Student: The target is a YugN-like family protein from Bacillales.

Target sequence: MKIENTGFENERVELSRLTDIMEDLGFDLAGQWDYERVTFDRKFETKEGTFYLRLQGYAVEGDIGGSHAIINLMTPLLGKHYYPHGVEYGEGETFPSNIVSTSTSLLKQAKERMDSIK

Starting minibinder: GPPEKYRIKIEGQYLDNQEVQEIIHIVKRKRAKGKTDEEIIEVVKDILKEDLGGKLPEEIYREMAEIFLEMDEEKVLEKFKERLGAEVEEL

Predicted complex (target, then binder):
Amino acid sequence: MKIENTGFENERVELSRLTDIMEDLGFDLAGQWDYERVTFDRKFETKEGTFYLRLQGYAVEGDIGGSHAIINLMTPLLGKHYYPHGVEYGEGETFPSNIVSTSTSLLKQAKERMDSIK
Amino acid sequence: GPPEKYRIKIEGQYLDNQEVQEIIHIVKRKRAKGKTDEEIIEVVKDILKEDLGGKLPEEIYREMAEIFLEMDEEKVLEKFKERLGAEVEEL
Repeated sequence: MKIENTGFENERVELSRLTDIMEDLGFDLAGQWDYERVTFDRKFETKEGTFYLRLQGYAVEGDIGGSHAIINLMTPLLGKHYYPHGVEYGEGETFPSNIVSTSTSLLKQAKERMDSIK
Repeated sequence: GPPEKYRIKIEGQYLDNQEVQEIIHIVKRKRAKGKTDEEIIEVVKDILKEDLGGKLPEEIYREMAEIFLEMDEEKVLEKFKERLGAEVEEL
């Protein structure tokens, strides 16, 4: 599920600052081995299942494996883990309201911190 | 040109405009760094497998990656329709 209207779409931020913000909010960095894409995932383990809040972006300046990179951010995703097949981020999934509200709160906090470092 | 917001349906899987634009950008950067077409195809295949949940046949991922070598959003969409029977939905 896309989480629209978060202000992340096409927002640009320096990678090290983005990583600090996201890791402080409990996201884990899961990058591509080719150094062009970044993925931040936050896992929710609940009685209703395992869910992931995902923020992705790609380098527009510098390199992710280098000393400096500027990341263009994409619309955040919420997904449900379907054992053993993996996480489904597509449309048509339903999510517990507390997972949606927690995800929205985390994204708002991340956006506010990103805005404060501009 | 293409609509500002859209998604592509291929074999029951979806790829949106942001993902298309991201992959085109990556292809352009890899080519500018002197990577071969085969090196770029392998990178794009890995991205597509992650984005589409690995649910498509290997040959479809390769064909999609080859199409991305066009590096032009309009041409990429045209080839997806022509070669893969993709449906483009405005959002």

All structures and effects on binding here are computational predictions, not measurements.

What happens with the binder swap I26→W?

Tutor: It is predicted to destabilize the complex. In the binder's first helix, I26 rests against target E36. Tryptophan keeps that contact, reaches target Y35 and hydrogen-bonds to the D34 backbone, but salt bridges to target R54 and E88 disappear elsewhere. Fitting the large ring may disturb the wider interface.

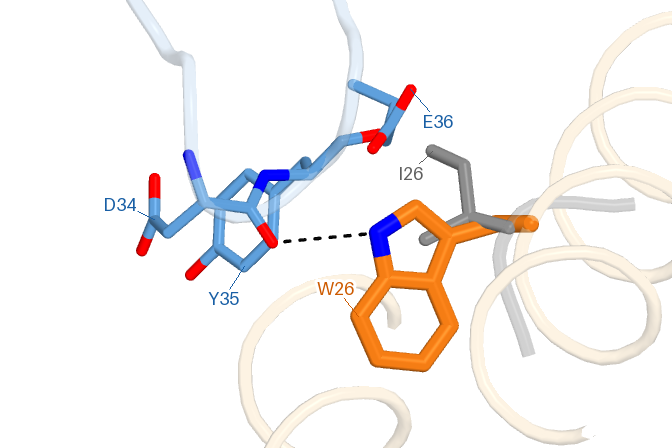
I26→W beside target D34, Y35 and E36, with the old side chain gray, the new one orange and target residues blue. These views use one predicted model apiece and draw its polar contacts as dashes; only those that persist from model to model count as bonds in the text.

Student: What about R7→L, in the first strand?

Tutor: Predicted affinity is about the same, so the parent sequence stays. Leucine gives up arginine's salt bridge to target E91, which suggests that pairing is dispensable.

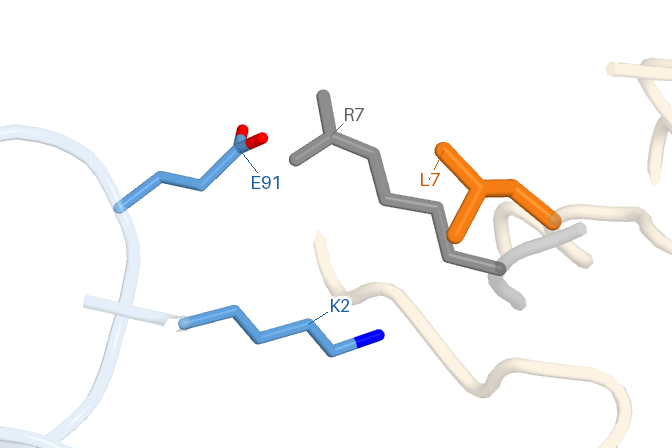
R7→L with target K2 and E91.

Student: And N17→H, in the first helix?

Tutor: Predicted affinity increases. Asparagine has no steady partner, whereas histidine hydrogen-bonds to target E9, perhaps because its ring holds a donor closer to the carboxylate. H17 joins the parent sequence.

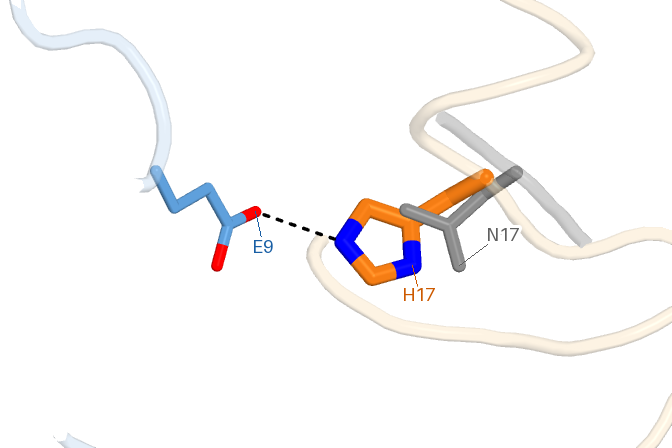
N17→H with target E9.

Student: How does R29→K fare, farther along that helix?

Tutor: The complex is predicted to be about as stable, and R29 stays. Like arginine, lysine forms salt bridges with target E36 and D63 and a hydrogen bond to the G62 backbone. Either long, positive side chain seems to suit these acidic loops.

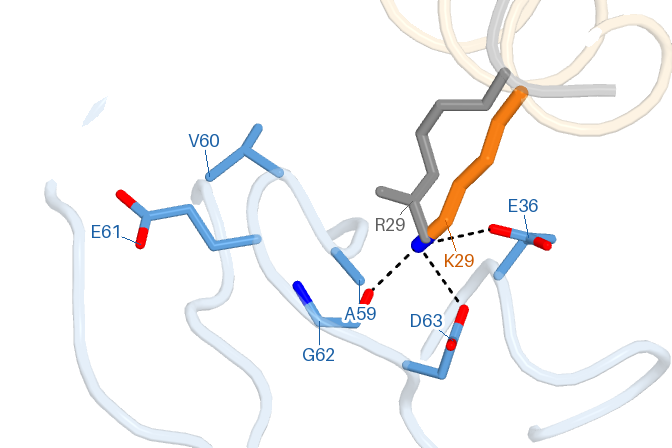
R29→K with target E36, G62 and D63.

Student: What does G54→N do?

Tutor: It leaves predicted affinity essentially unchanged and is not kept. Neither residue at this binder loop position makes lasting contact with the target.

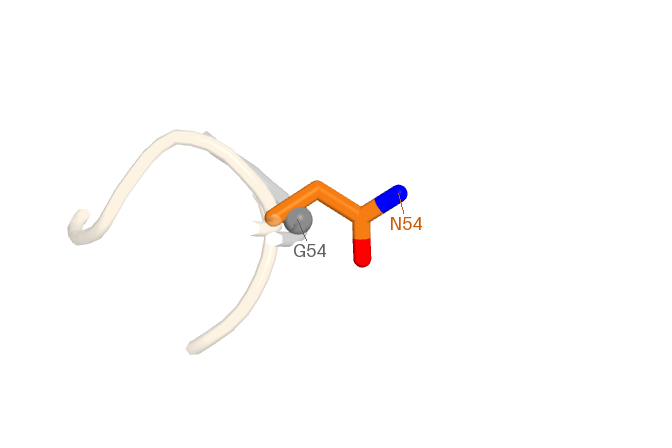
G54→N, with no target residue near enough to draw.

Student: What comes of D16→K + E19→K?

Tutor: Predicted affinity decreases sharply. In the parent sequence, D16 on the second strand pairs with target K2, while E19 on the first helix only grazes target M74. The variant cannot be placed reliably, so its contacts are unknown. Repulsion between binder K16 and target K2 is plausible, but this trial cannot separate the two charge reversals.

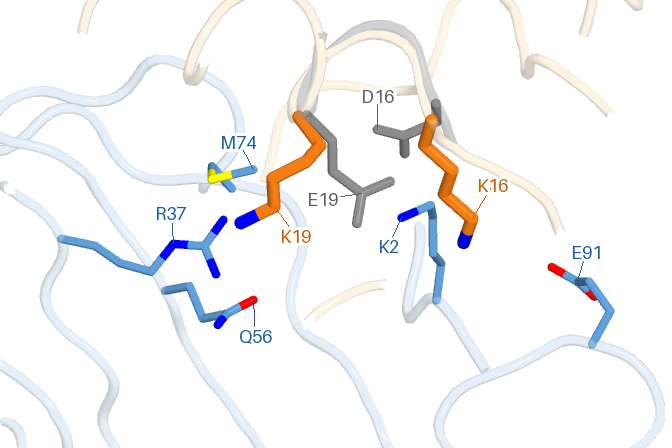
D16→K + E19→K laid onto the parent sequence's pose, with target K2, R37 and M74.

Student: And the loop swap K5→H?

Tutor: There is little change in predicted stability, so K5 remains. Its salt bridge to target E9 gives way to a glancing histidine contact, and binder K30 stops packing against target E36. The bridge appears to contribute little.

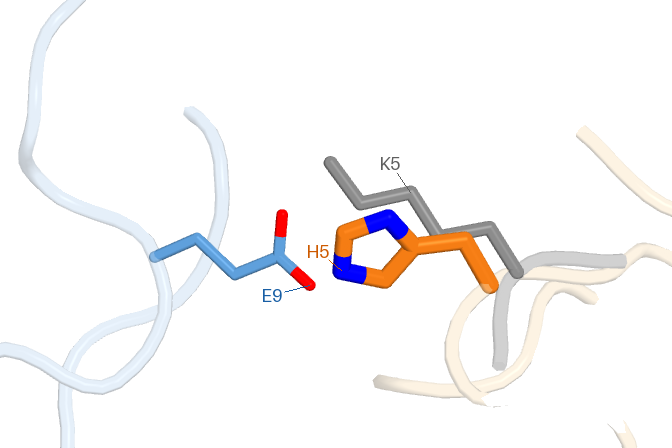
K5→H with target E9.

Student: How about H17→G + I26→F?

Tutor: The pair is predicted to destabilize the complex greatly. Glycine loses the hydrogen bond to target E9 and generally makes helices less stable. Phenylalanine lies against target Y35 instead of E36, and binder V43 and I47 also meet Y35. Either swap, or both, could be responsible.

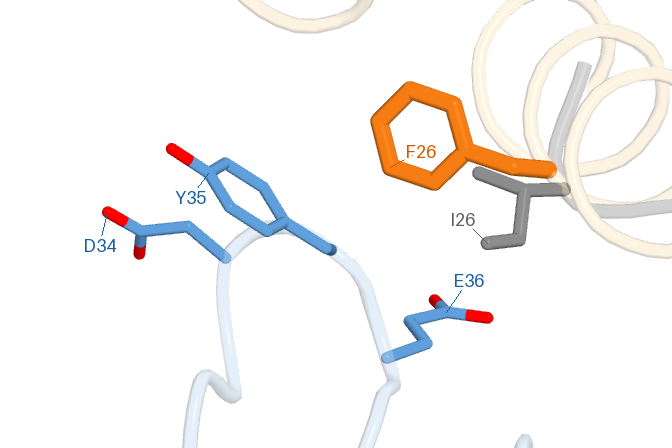
I26→F with target D34, Y35 and E36.

Student: What happens with H25→N, in the first helix?

Tutor: Predicted affinity holds steady, and the swap is not adopted. Histidine lies across Y58 and V60 on a target strand and hydrogen-bonds to the A59 backbone. Asparagine preserves all but the V60 contact, which therefore looks optional.

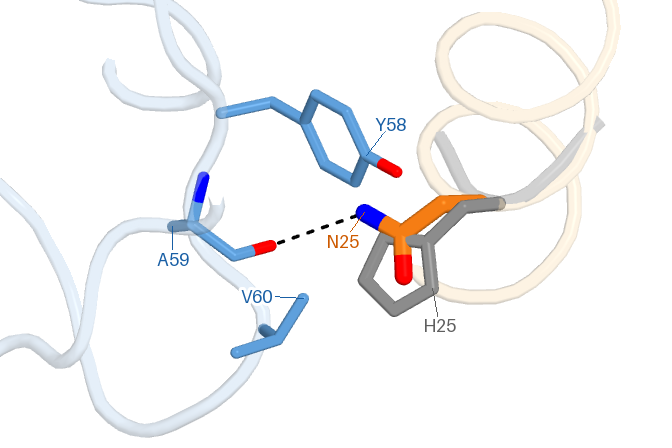
H25→N with target Y58, A59 and V60.

Student: And I26→N?

Tutor: Predicted affinity decreases. Asparagine still touches target E36 and adds a hydrogen bond to D34, but binder K30 loses its packing and salt bridge with E36. Since a bulky ring and a small polar group both do worse, isoleucine's compact, nonpolar shape may be what fits here.

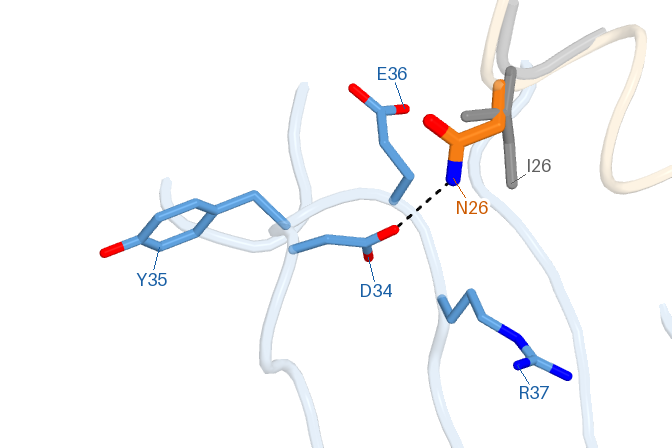
I26→N with target D34, E36 and R37.

Student: What does H25→Y + K33→M do?

Tutor: It is predicted to destabilize the complex severely. Tyrosine still covers target Y58 and V60 but lacks the bond to the A59 backbone. Methionine, late in the first helix, cannot replace lysine's salt bridges to target E36 and D63. The binder shifts, and its R29, K30 and E50 also lose polar contacts. Removing charge beside the acidic loops may matter, though neither swap is tested alone.

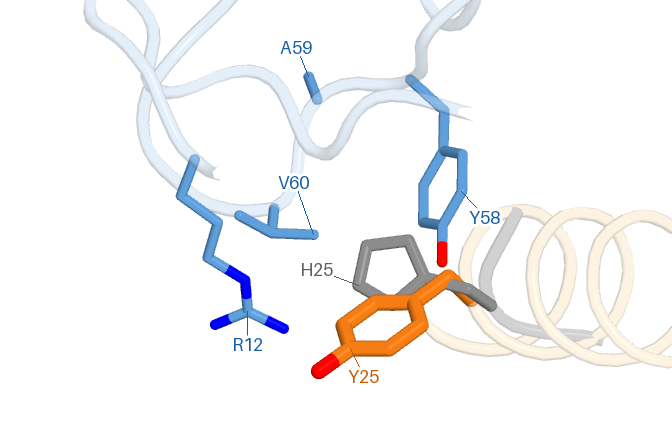
H25→Y with target Y58, A59 and V60.

Student: What about E22→M, also in the first helix?

Tutor: This is predicted to stabilize the complex, and it enters the parent sequence. Glutamate forms a salt bridge with target R37 while lying against Y58 and M74. Methionine packs against all of them, and binder I26 and I47 gain contact with R37, although binder E50 loses its bridge to target R54. The largely nonpolar patch probably suits a flexible hydrophobic chain better than a charge.

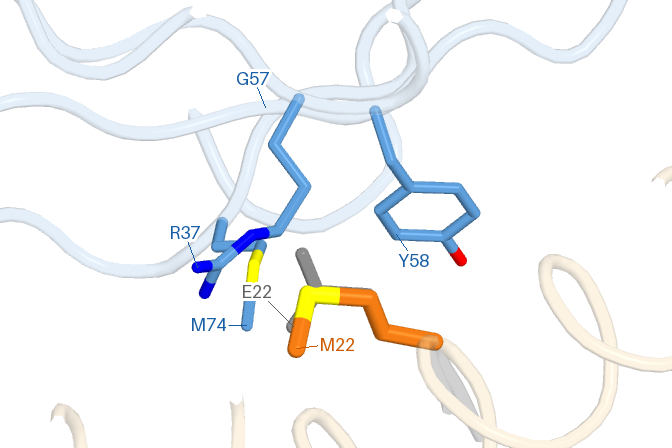
E22→M with target R37, Y58 and M74.

Student: How does Q18→E + H25→T turn out?

Tutor: Predicted affinity increases, and both swaps are carried forward. In the first helix, glutamate keeps glutamine's hydrogen bonds to target T75 and its packing with E9 and M74. It adds a salt bridge to target K2, despite the like charge of E9 nearby. Threonine retains only the contact with target Y58. The new bridge may help, but the gain belongs to the pair.

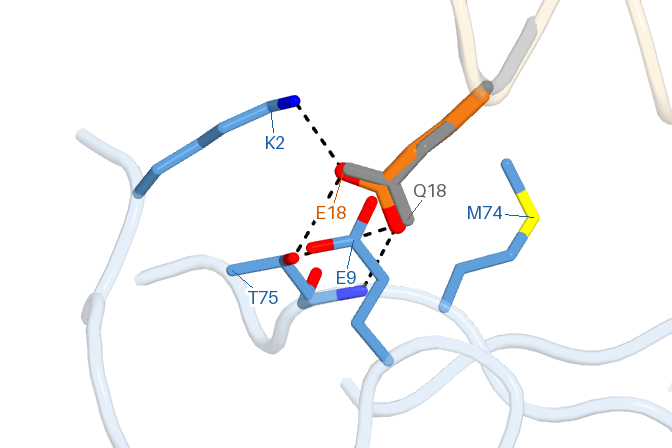
Q18→E with target K2, E9, M74 and T75.

Student: And E50→Q, in the second helix?

Tutor: Predicted stability hardly moves, so E50 stays. The salt bridge to target R37 becomes a hydrogen bond, and glutamine also leans on target W33, possibly an even trade.

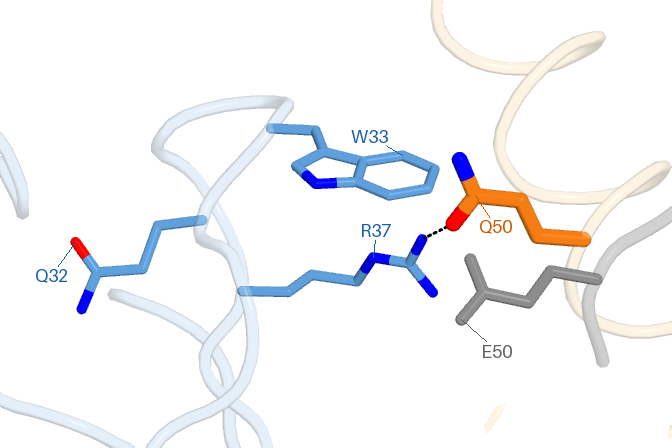
E50→Q with target W33 and R37.

Student: What follows from R29→S?

Tutor: A decrease in predicted affinity. Arginine reaches target E36, D63, A59 and the G62 backbone, while serine holds none of them, presumably being too short and uncharged. Binder E18 and I47 also lose packing against target M74 and R37, respectively.

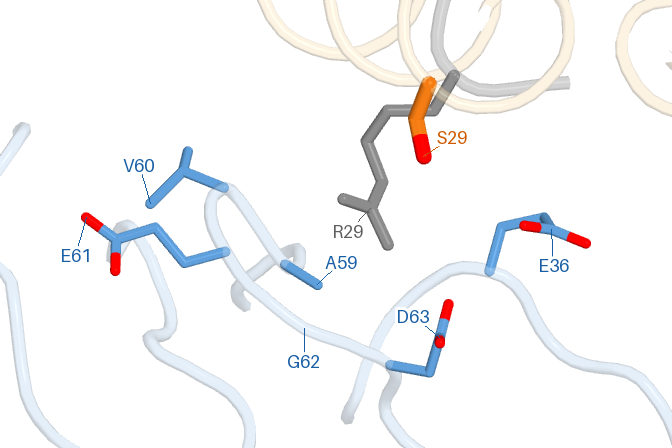
R29→S with target E36, A59, G62 and D63.

Student: What about E50→R?

Tutor: It is predicted to be roughly neutral, leaving the parent sequence as it is. Arginine loses the bridge to target R37 and settles against target W33. Even a reversed charge is tolerated, so that bridge seems unnecessary.

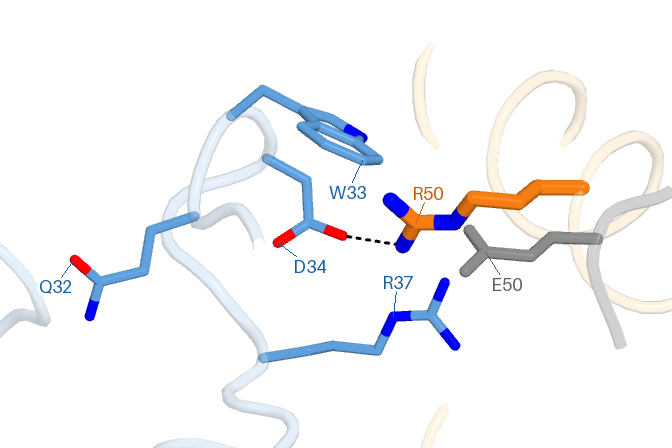
E50→R with target W33 and R37.

Student: And R29→I?

Tutor: That swap is predicted to destabilize the complex. Isoleucine touches target V60 but gives up arginine's polar network. Binder K33 also loses its bridge to target E36, and binder K5 and H17 lose their bonds to target E9. With lysine tolerated and serine not, position 29 appears to need both reach and positive charge.

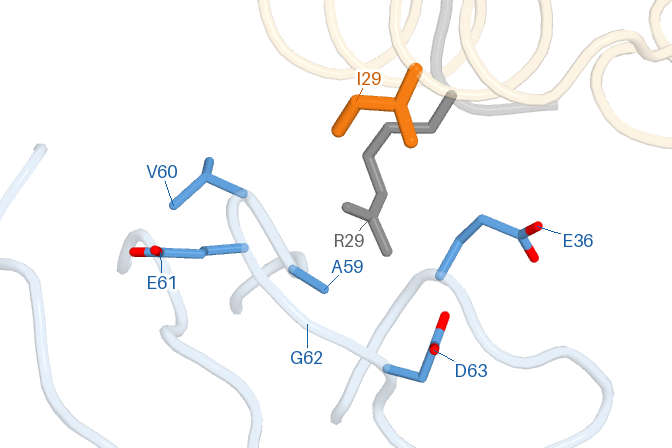
R29→I with target E36, V60 and D63.

Student: How does D51→I fare, in the second helix?

Tutor: Predicted affinity increases, and I51 joins the parent sequence. Aspartate has a salt bridge to target R37, whereas isoleucine makes no persistent target contact. The contacts do not explain this gain.

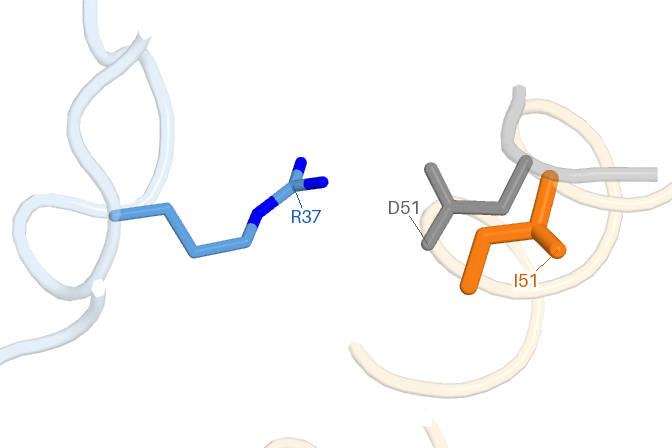
D51→I with target R37.

Student: What happens with E18→Q + T25→E?

Tutor: Predicted affinity is much the same, and neither swap is kept. Glutamine drops the bridge to target K2 but preserves the hydrogen bonds to T75. Glutamate at binder position 25 touches target V60 as well as Y58. The effects could cancel, or both could be small.

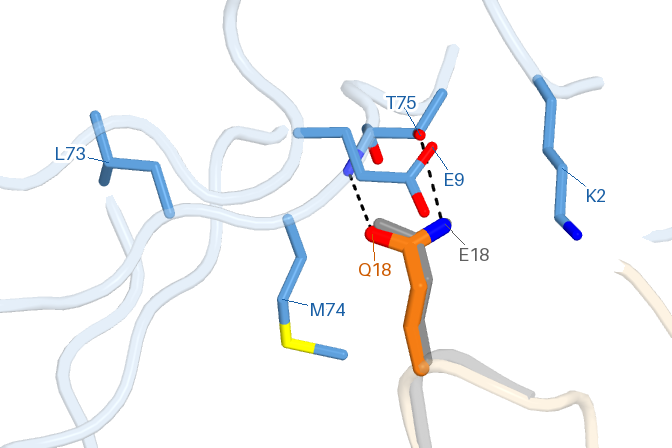
E18→Q with target K2, E9, M74 and T75.

Student: Which design is best overall?

Tutor: The one carrying N17→H + Q18→E + E22→M + H25→T + D51→I, whose predicted affinity is far higher than the starting design's.

Final sequence: GPPEKYRIKIEGQYLDHEEVQMIITIVKRKRAKGKTDEEIIEVVKDILKEILGGKLPEEIYREMAEIFLEMDEEKVLEKFKERLGAEVEEL

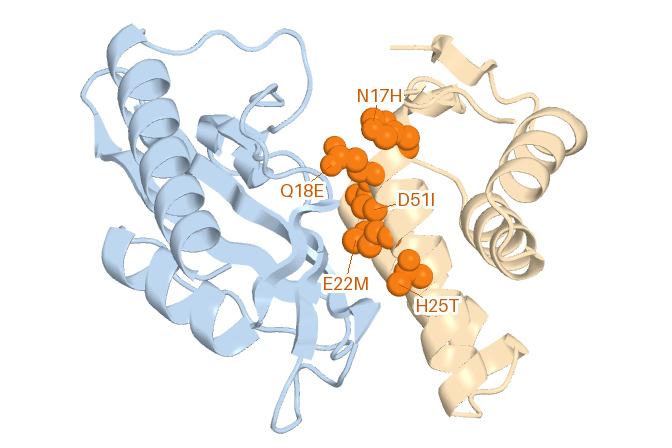
The final complex, with the target pale blue, the binder pale orange and side chains that differ from the start as orange spheres.

Student: So what does this target want from a binder?

Tutor: The predictions favor an interface carried by the binder's first helix. At one end, they favor histidine at 17 facing target E9, and glutamate or glutamine at 18 to hydrogen-bond with target T75. In the middle, they favor hydrophobic methionine at 22 against target R37, Y58 and M74, with compact isoleucine at 26. Position 25 accepts several polar side chains. At the other end, a long, positive side chain at 29 meets target E36 and D63, supported by binder K30 and K33.

Elsewhere on the binder, isoleucine is preferred to aspartate at 51 for unclear reasons, while 5, 7, 50 and 54 tolerate the swaps tried. The predictions argue against tryptophan or asparagine at 26 and short, uncharged residues at 29. The largest predicted losses come from D16→K + E19→K, H17→G + I26→F and H25→Y + K33→M, so those combinations are best avoided, though no single swap in them can be blamed.